Student: A glutamate sits beside a patch of leucines and phenylalanines on our target, UPF0122 protein ACL_0348 from Acholeplasmataceae.

The target sequence is: MENLEKTEYLNTLYSFYSELLTDKQQAYYTNYYHMDLTLQEIADIFDVSRNAVHTQLKNVEQILNNFEAKLKLVETSQKRSKLLDQLESTKDLKYIDELRKLDE

The starting nanobody is: EVQLVESGGGLVQPGGSLTLSCAASGFTINTPLAAWYRQAPGKKRELVAGINQNGDAIYDDSVKGRFTISRDNAKNSVYLQMNSLRAEDTAVYYCARLPIRSLGKPGFVWGQGTLVTVSS

Predicted complex (target, then binder):
């Protein structure tokens, strides 16, 4: 469960930040997390060691977390979604003002 | 039609400074994510800096402390202040609006690029 939750969160980060990653970083991430290749299968594809694949994946994970720490695009998206839900359920137009504040 | 137009590139000595500008037309630059990329001869295009709607920024380690990305929504523009320039900063610099798949944003919008040459 903990690994599944981590994978889902990383996939969310990836969906927001993938275009800030290099092509190589994207390829490592997608082969492992989207295509479900093993570390050894990825190592064979890129002609590197299994340990090098593991290191690259950890680096990409750290980079994605650092992007969110600085840019907060996921956090902001979640806040917007919550405000939209509150507007829909309450019909209170004050939530339109709150939504505008998210964009400054 | 949606365009980004870079300007401000040129020849500069090591240790010098330049300010690159990126003006948007056909859309408002107040997008969730805009960035500067660069491409040196024989190399792949690489991220230099990125900026969100609130002005929060990220930087590649090679430019951290020397470069500053900023935005001016009133001028519909994004800027890159480059200080303490080095020969390895020589590249064509591109401004981009990045797609964010989860937000349903449009694809990349790229500028034409502006050349920065750092040479004695």
């Amino acid at each position: 469960m903990e690994n599944l939750e981590k994978t889902e969160y990383l996939n969310t980060l990836y969906s927001f930040y993938s275009e800030l990653l290099t092509d190589k970083q994207q390829a490592y991430y997608t082969n492992y997390y989207h295509m479900d290749l093993t570390l050894q299968e990825i190592a064979d594809i890129f002609d590197v060691s299994r340990n090098a694949v593991h290191t690259q994946l950890k680096n990409v994970e750290q980079i994605l977390n650092n992007f969110e720490a600085k840019l907060k695009l996921v956090e902001t998206s979640q806040k917007r979604s919550k405000l939209l839900d509150q507007l829909e359920s309450t019909k209170d137009l004050k939530y339109i003002d709150e939504l505008r504040k998210l964009d400054e | 039609e949606v365009q980004l137009v870079e300007s401000g590139g040129g020849l500069v000595q090591p240790g010098g400074s330049l300010t690159l500008s990126c003006a948007a037309s056909g859309f408002t630059i107040n997008t969730p994510l805009a960035a500067w990329y660069r491409q040196a001869p024989g190399k792949k295009r690489e991220l230099v800096a990125g900026i969100n709607q609130n002005g929060d920024a990220i930087y590649d380690d090679s430019v951290k402390g020397r470069f500053t990305i900023s935005r001016d929504n009133a001028k519909n523009s994004v800027y890159l202040q480059m200080n303490s320039l080095r020969a390895e900063d020589t590249a064509v610099y591109y401004c981009a609006r990045l797609p964010i798949r989860s937000l349903g944003k449009p694809g990349f919008v790229w500028g034409q690029g502006t050349l920065v040459t750092v040479s004695s």

How does the binder meet that glutamate?

Tutor: All structures and outcomes here are computed estimates, with nothing measured. Numbering runs sequentially along each chain, without an antibody scheme. The glutamate, target E19, touches binder L98, P99 and F108 in CDR3, and its backbone hydrogen-bonds to framework Y37. Nearby, the binder covers the target's hydrophobic F16, L20, F67, L71 and L73.

Student: What does I58W/F108K do to the binder?

Tutor: It scores above the start and becomes the running best. In CDR2, W58 keeps isoleucine's contacts with target F67, K70 and L71, trading L20 for N66. Binder L33 gains target L71, and framework L47 gains target F67. K108 lies against target E19 as phenylalanine did, but adds a hydrogen bond to its backbone. Either the broader ring or the new bond could be responsible.

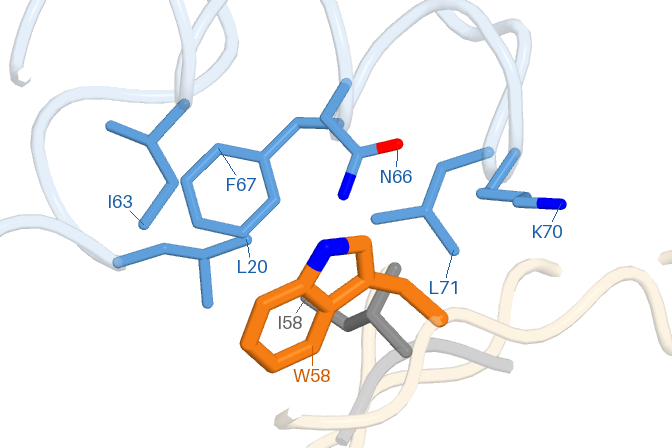
I58W is shown with the old side chain gray, the new one orange, and target residues including N66, F67, K70 and L71 blue. Here and below, any dashes link polar atoms that lie close in one sampled model; the text counts only contacts that most of the models share.

Student: And adding L98I?

Tutor: Predicted binding is stronger, so this substitution is carried forward too. Both side chains at this CDR3 position touch target E19 and L20. Isoleucine branches nearer the backbone and may fit more snugly, but the contacts don't explain the gain.

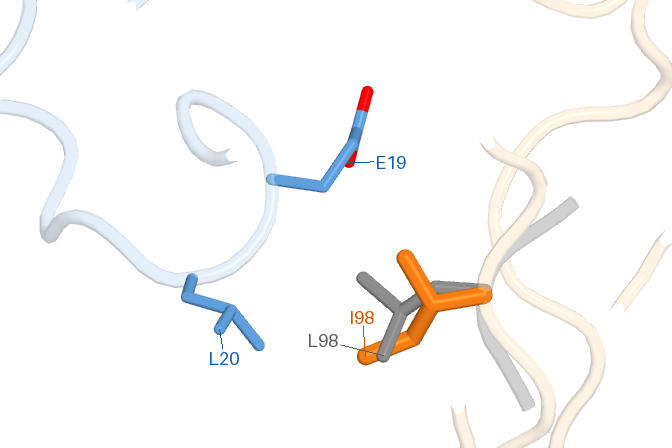
L98I is shown beside target E19 and L20.

Student: How does A57T/K108H fare?

Tutor: It scores far below the running best. In CDR2, A57 grazes target K70 and L71, whereas threonine grazes only K70. H108 still touches and hydrogen-bonds to target E19, though lysine's bond to the backbone is gone. These modest shifts don't readily explain so large a drop, and neither substitution can be singled out.

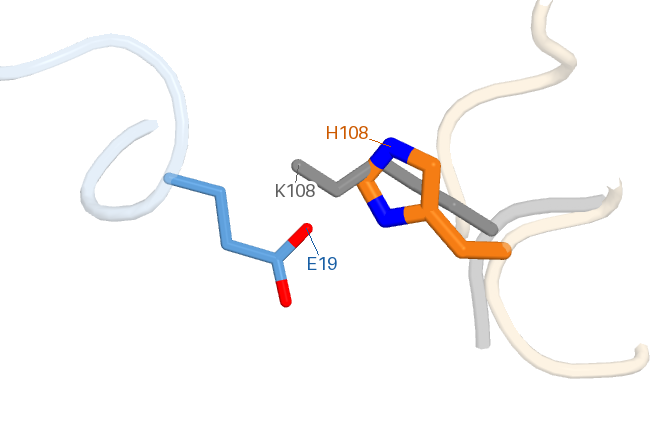
K108H appears with target E19, the old binder laid onto the new pose.

Student: What about N54S?

Tutor: Predicted binding is about the same, and N54 stays. This CDR2 asparagine only brushes target L102, D103 and E104, and serine brushes L102 and E104. Such a peripheral position probably contributes little with either small polar side chain.

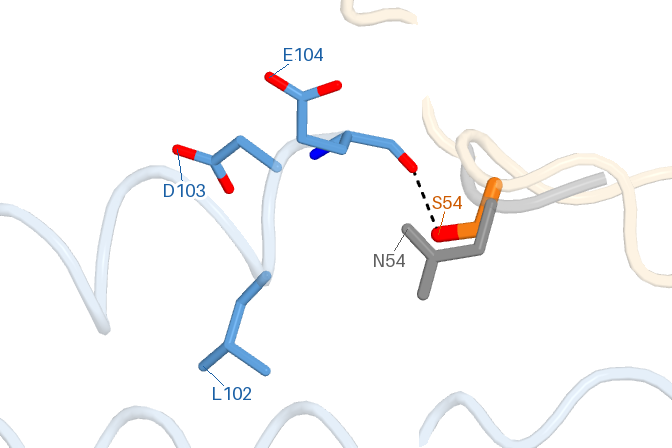
N54S is shown near target L102, D103 and E104.

Student: What happens with K108N?

Tutor: This candidate scores below the running best. Lysine rests against target E19 and bonds to its backbone, while asparagine hardly reaches it. Polarity alone seems insufficient here, and lysine's length or positive charge may matter.

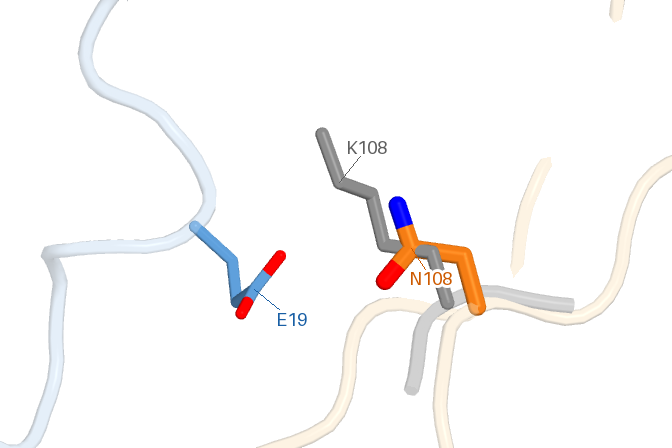
K108N is shown next to target E19.

Student: And N52F/W58I, both in CDR2?

Tutor: Predicted binding is much weaker. In the running best, N52 hydrogen-bonds to the backbone of target L71, and W58 bonds to target N66 as well as covering that helix. Neither new side chain can form such bonds. The candidate has no reliable placement, however, so its contacts are unknown.

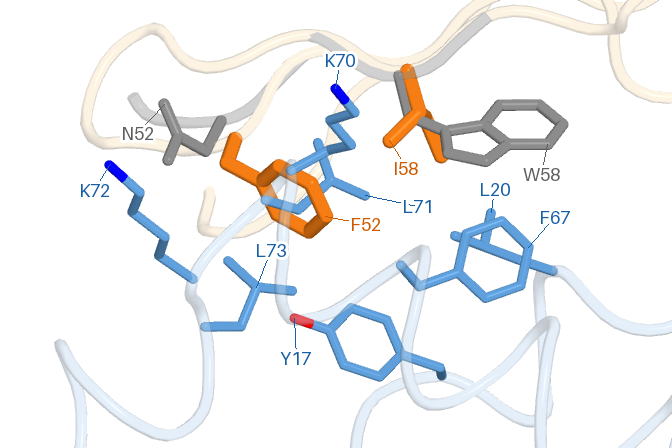
N52F/W58I is laid onto the earlier pose, with target residues including L20, F67, K70 and L71.

Student: Does I100M change anything?

Tutor: It scores about level with the running best, which keeps I100. That CDR3 isoleucine sits against target F16 and L73, whereas methionine finds no consistent partner. The contacts don't explain the tie, though it suggests this packing is dispensable.

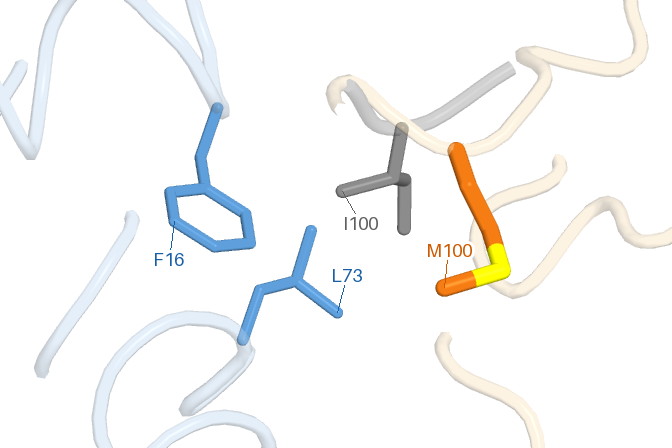
I100M is shown with target F16 and L73.

Student: What comes of Q53K/W58G?

Tutor: It falls far below the running best. Q53 in CDR2 hydrogen-bonds to target D103, and W58 spans target N66, F67, K70 and L71. With both replaced, no convincing complex emerges. Lysine might suit an aspartate, but glycine removes the entire ring, a plausible cause that this pair cannot isolate.

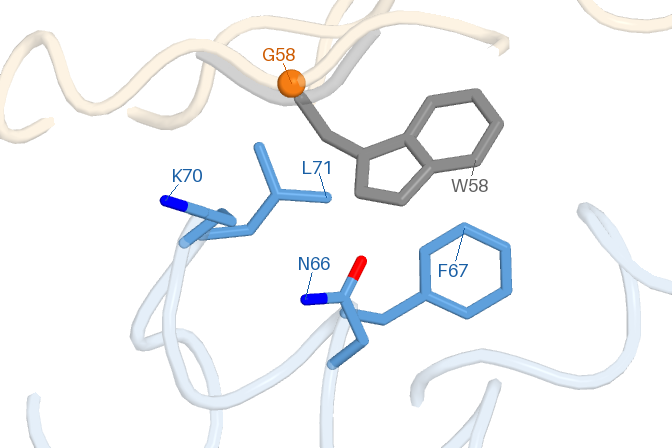
W58G is overlaid on the earlier pose beside target N66, F67, K70 and L71.

Student: How about I98Y?

Tutor: Predicted binding weakens. Tyrosine touches target E19 and L20 just as isoleucine does, but binder R101 loses its contact with target F16. The bulkier ring may nudge the rest of CDR3 out of position.

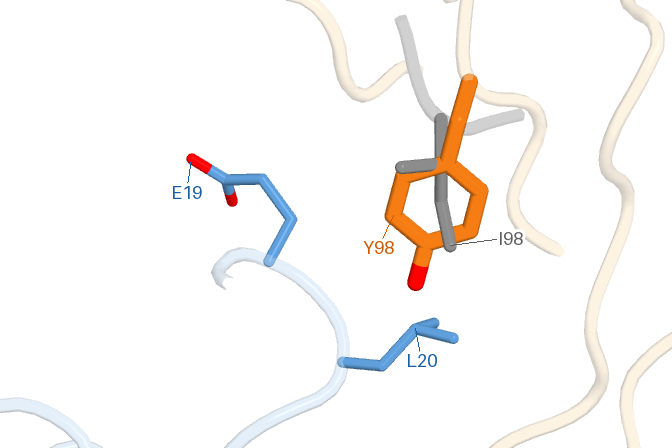
I98Y is shown against target E19 and L20.

Student: And G50D/I98Y?

Tutor: That candidate scores far below the running best. G50 in CDR2 lightly touches target L71, and I98 meets target E19 and L20, but the new arrangement is too uncertain to read. Since I98Y alone costs less, aspartate appears to add harm, perhaps by crowding a charge against the target leucine.

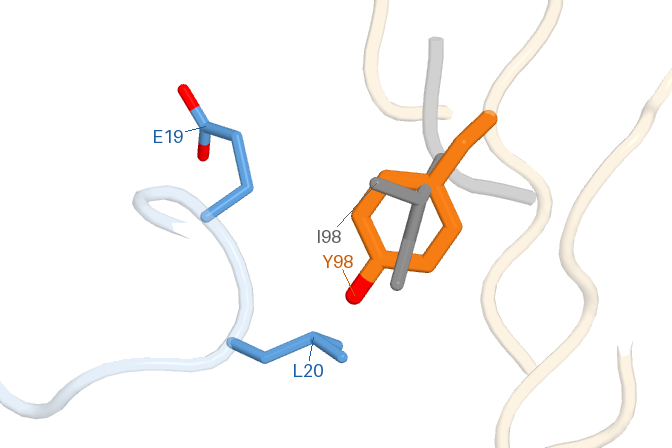
I98Y is laid onto the earlier pose near target E19 and L20.

Student: What does W58V give?

Tutor: Weaker predicted binding. Valine retains target F67, K70 and L71 but loses N66, including the hydrogen bond. Binder L33 and L47 also lose target L71 and F67, respectively. A new salt bridge between binder K108 and target E19 doesn't compensate. Valine is probably too small to cover this surface.

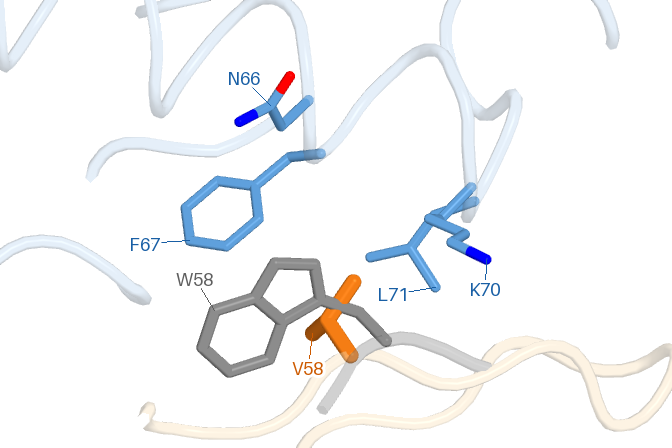
W58V is shown with target N66, F67, K70 and L71.

Student: Where does W58I/K108L land?

Tutor: It scores below the running best. I58 holds target F67, K70 and L71 without tryptophan's reach to N66. L108 scarcely meets target E19 and lacks lysine's hydrogen bond. Binder L33, L47 and I98 lose target L71, F67 and L20, respectively, suggesting a looser fit across the site.

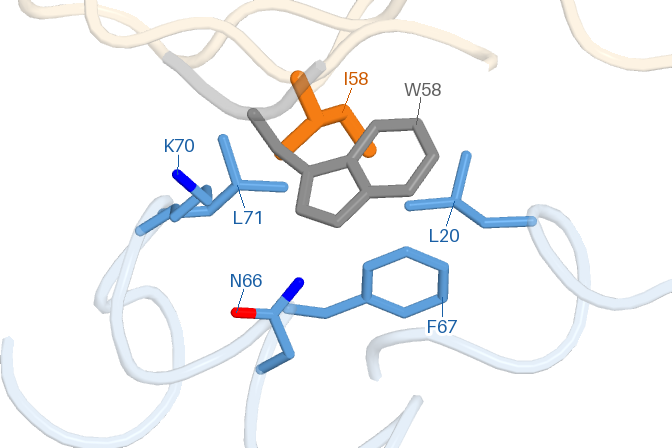
W58I appears among target L20, N66, F67, K70 and L71.

Student: What about L33F/R101G?

Tutor: Predicted binding is far weaker. L33 in CDR1 nestles among target L20, L71 and L73, and phenylalanine there loses L73. In CDR3, R101 leans on target F16, while glycine merely skims S15 and F16. A poorly fitting ring, a floppier loop or both could account for it.

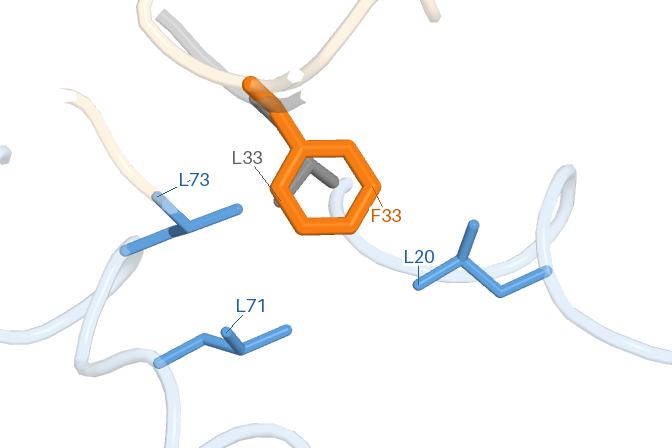
L33F is shown with target L20, L71 and L73.

Student: And W58R/K108N?

Tutor: The pair scores far below the running best. No dependable pose shows what replaces tryptophan's packing around target F67 or lysine's bond to target E19. K108N alone is less costly, which implicates arginine too. Its charged tip may be a poor substitute for a broad ring on a largely hydrophobic surface.

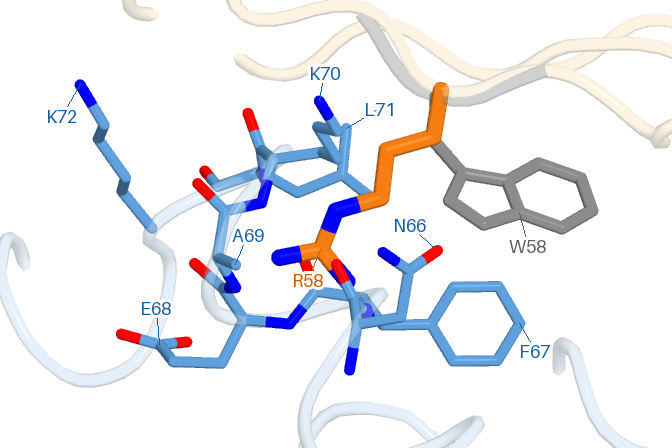
W58R is laid onto the earlier pose along target N66 through K72.

Student: How does D56E compare?

Tutor: Predicted binding is essentially unchanged, so D56 remains. This CDR2 aspartate grazes target K70, L71 and K72, while the longer glutamate packs against K72 and forms a salt bridge with it. Binder N54 also gains contact with target E104 and a bond to the L102 backbone. Such polar contacts may only repay the cost of displacing water.

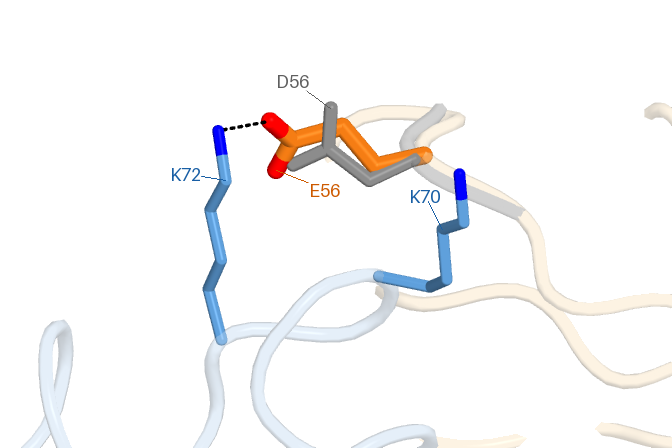
D56E is shown beside target K70 and K72.

Student: What does W58I do by itself?

Tutor: It scores below the running best. Like valine, isoleucine keeps target F67, K70 and L71 and gives up N66. Binder L33 and L47 again lose target L71 and F67, while K108 gains a salt bridge to target E19. This isolates a benefit from tryptophan, and suggests that N52F adds to the larger drop of N52F/W58I.

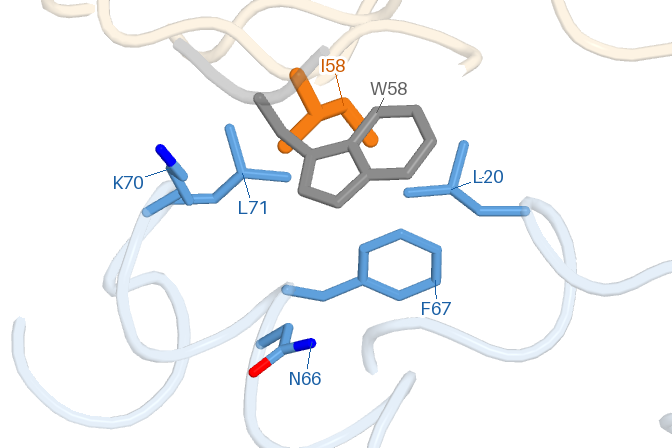
W58I is shown against target L20, N66, F67, K70 and L71.

Student: And L33E?

Tutor: Much weaker binding is predicted. Leucine fits among target L20, L71 and L73, but the glutamate candidate cannot be placed with confidence. Burying a carboxylate among those leucines would probably strip away its water without offering a polar partner.

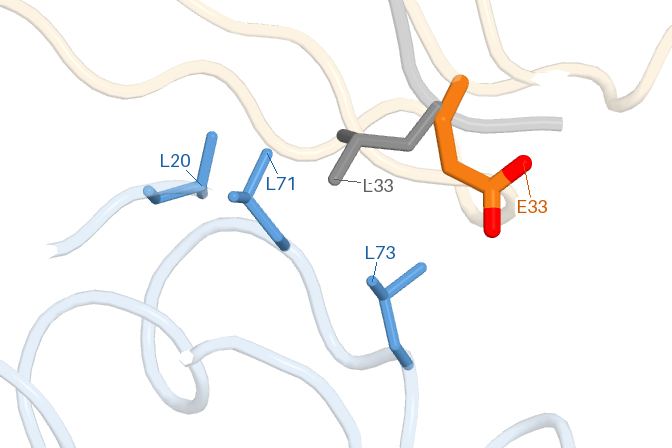
L33E is overlaid on the earlier pose with target L20, L71 and L73.

Student: What is the result of D56P?

Tutor: It scores far below the running best. Aspartate's faint contacts with target K70, L71 and K72 don't explain that, and the proline candidate has no trustworthy pose. Because glutamate is tolerated, I suspect the backbone: proline restricts its angles and removes an amide hydrogen, which could distort CDR2.

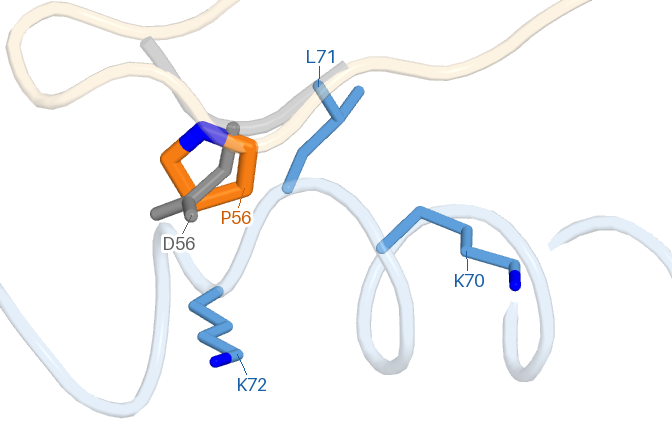
D56P is laid onto the earlier pose near target K70, L71 and K72.

Student: How about L33R/K108R?

Tutor: Predicted binding is much weaker. L33 sits among the target's leucines and K108 bonds to target E19, but where the arginines go is unresolved. K108R preserves the charge, whereas L33R brings one into a hydrophobic patch. That makes L33R the likelier cause, echoing L33E, though neither substitution appears alone.

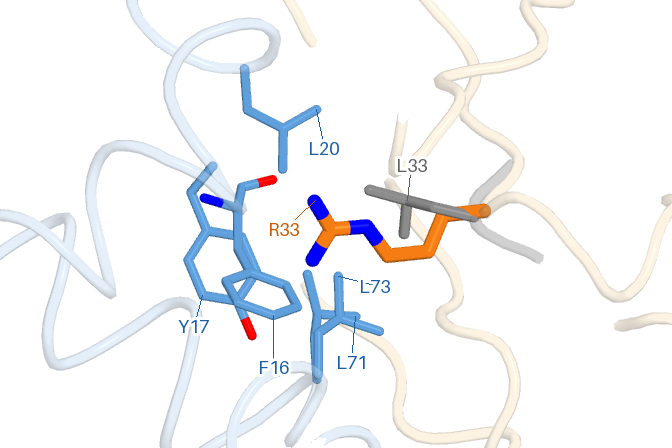
L33R is overlaid on the earlier pose among target F16, Y17, L20, L71 and L73.

Student: Which design is best overall?

Tutor: The one carrying I58W/L98I/F108K. It scores above the start, and its interface is predicted with moderate confidence.

Its sequence is: EVQLVESGGGLVQPGGSLTLSCAASGFTINTPLAAWYRQAPGKKRELVAGINQNGDAWYDDSVKGRFTISRDNAKNSVYLQMNSLRAEDTAVYYCARIPIRSLGKPGKVWGQGTLVTVSS

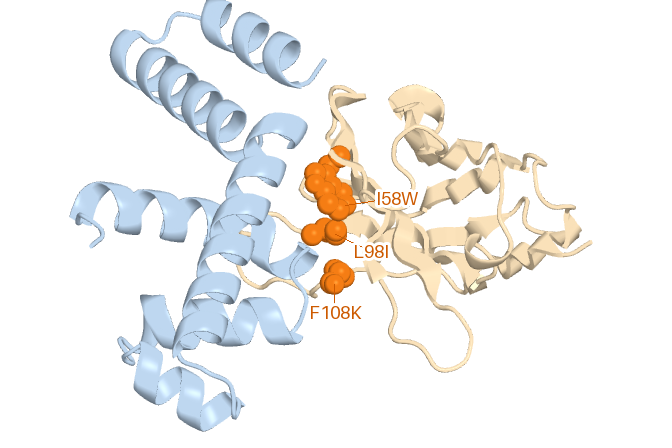
The whole final complex shows the target pale blue and the binder pale orange, with the I58W/L98I/F108K side chains as orange spheres.

Student: So what does this target want from a binder?

Tutor: The predictions favor well-fitted hydrophobic side chains bordered by hydrogen bonds. At binder position 58, tryptophan outperforms isoleucine and valine, covering target F67, K70 and L71 while bonding to N66. Position 33 suits leucine, among target L20, L71 and L73. Position 98 prefers isoleucine to leucine or tyrosine against target E19 and L20, and position 108 favors a lysine that reaches E19. Binder N52 and Q53 bond to target L71 and D103, and binder R101 rests on target F16, though their separate contributions are uncertain.

The predictions argue against charge at binder position 33, and probably at 50 and 58, as well as a smaller side chain at 58 or proline at 56. Conservative substitutions at 54, 56 and 100 are tolerated, but even an added salt bridge at the rim brings no clear predicted gain.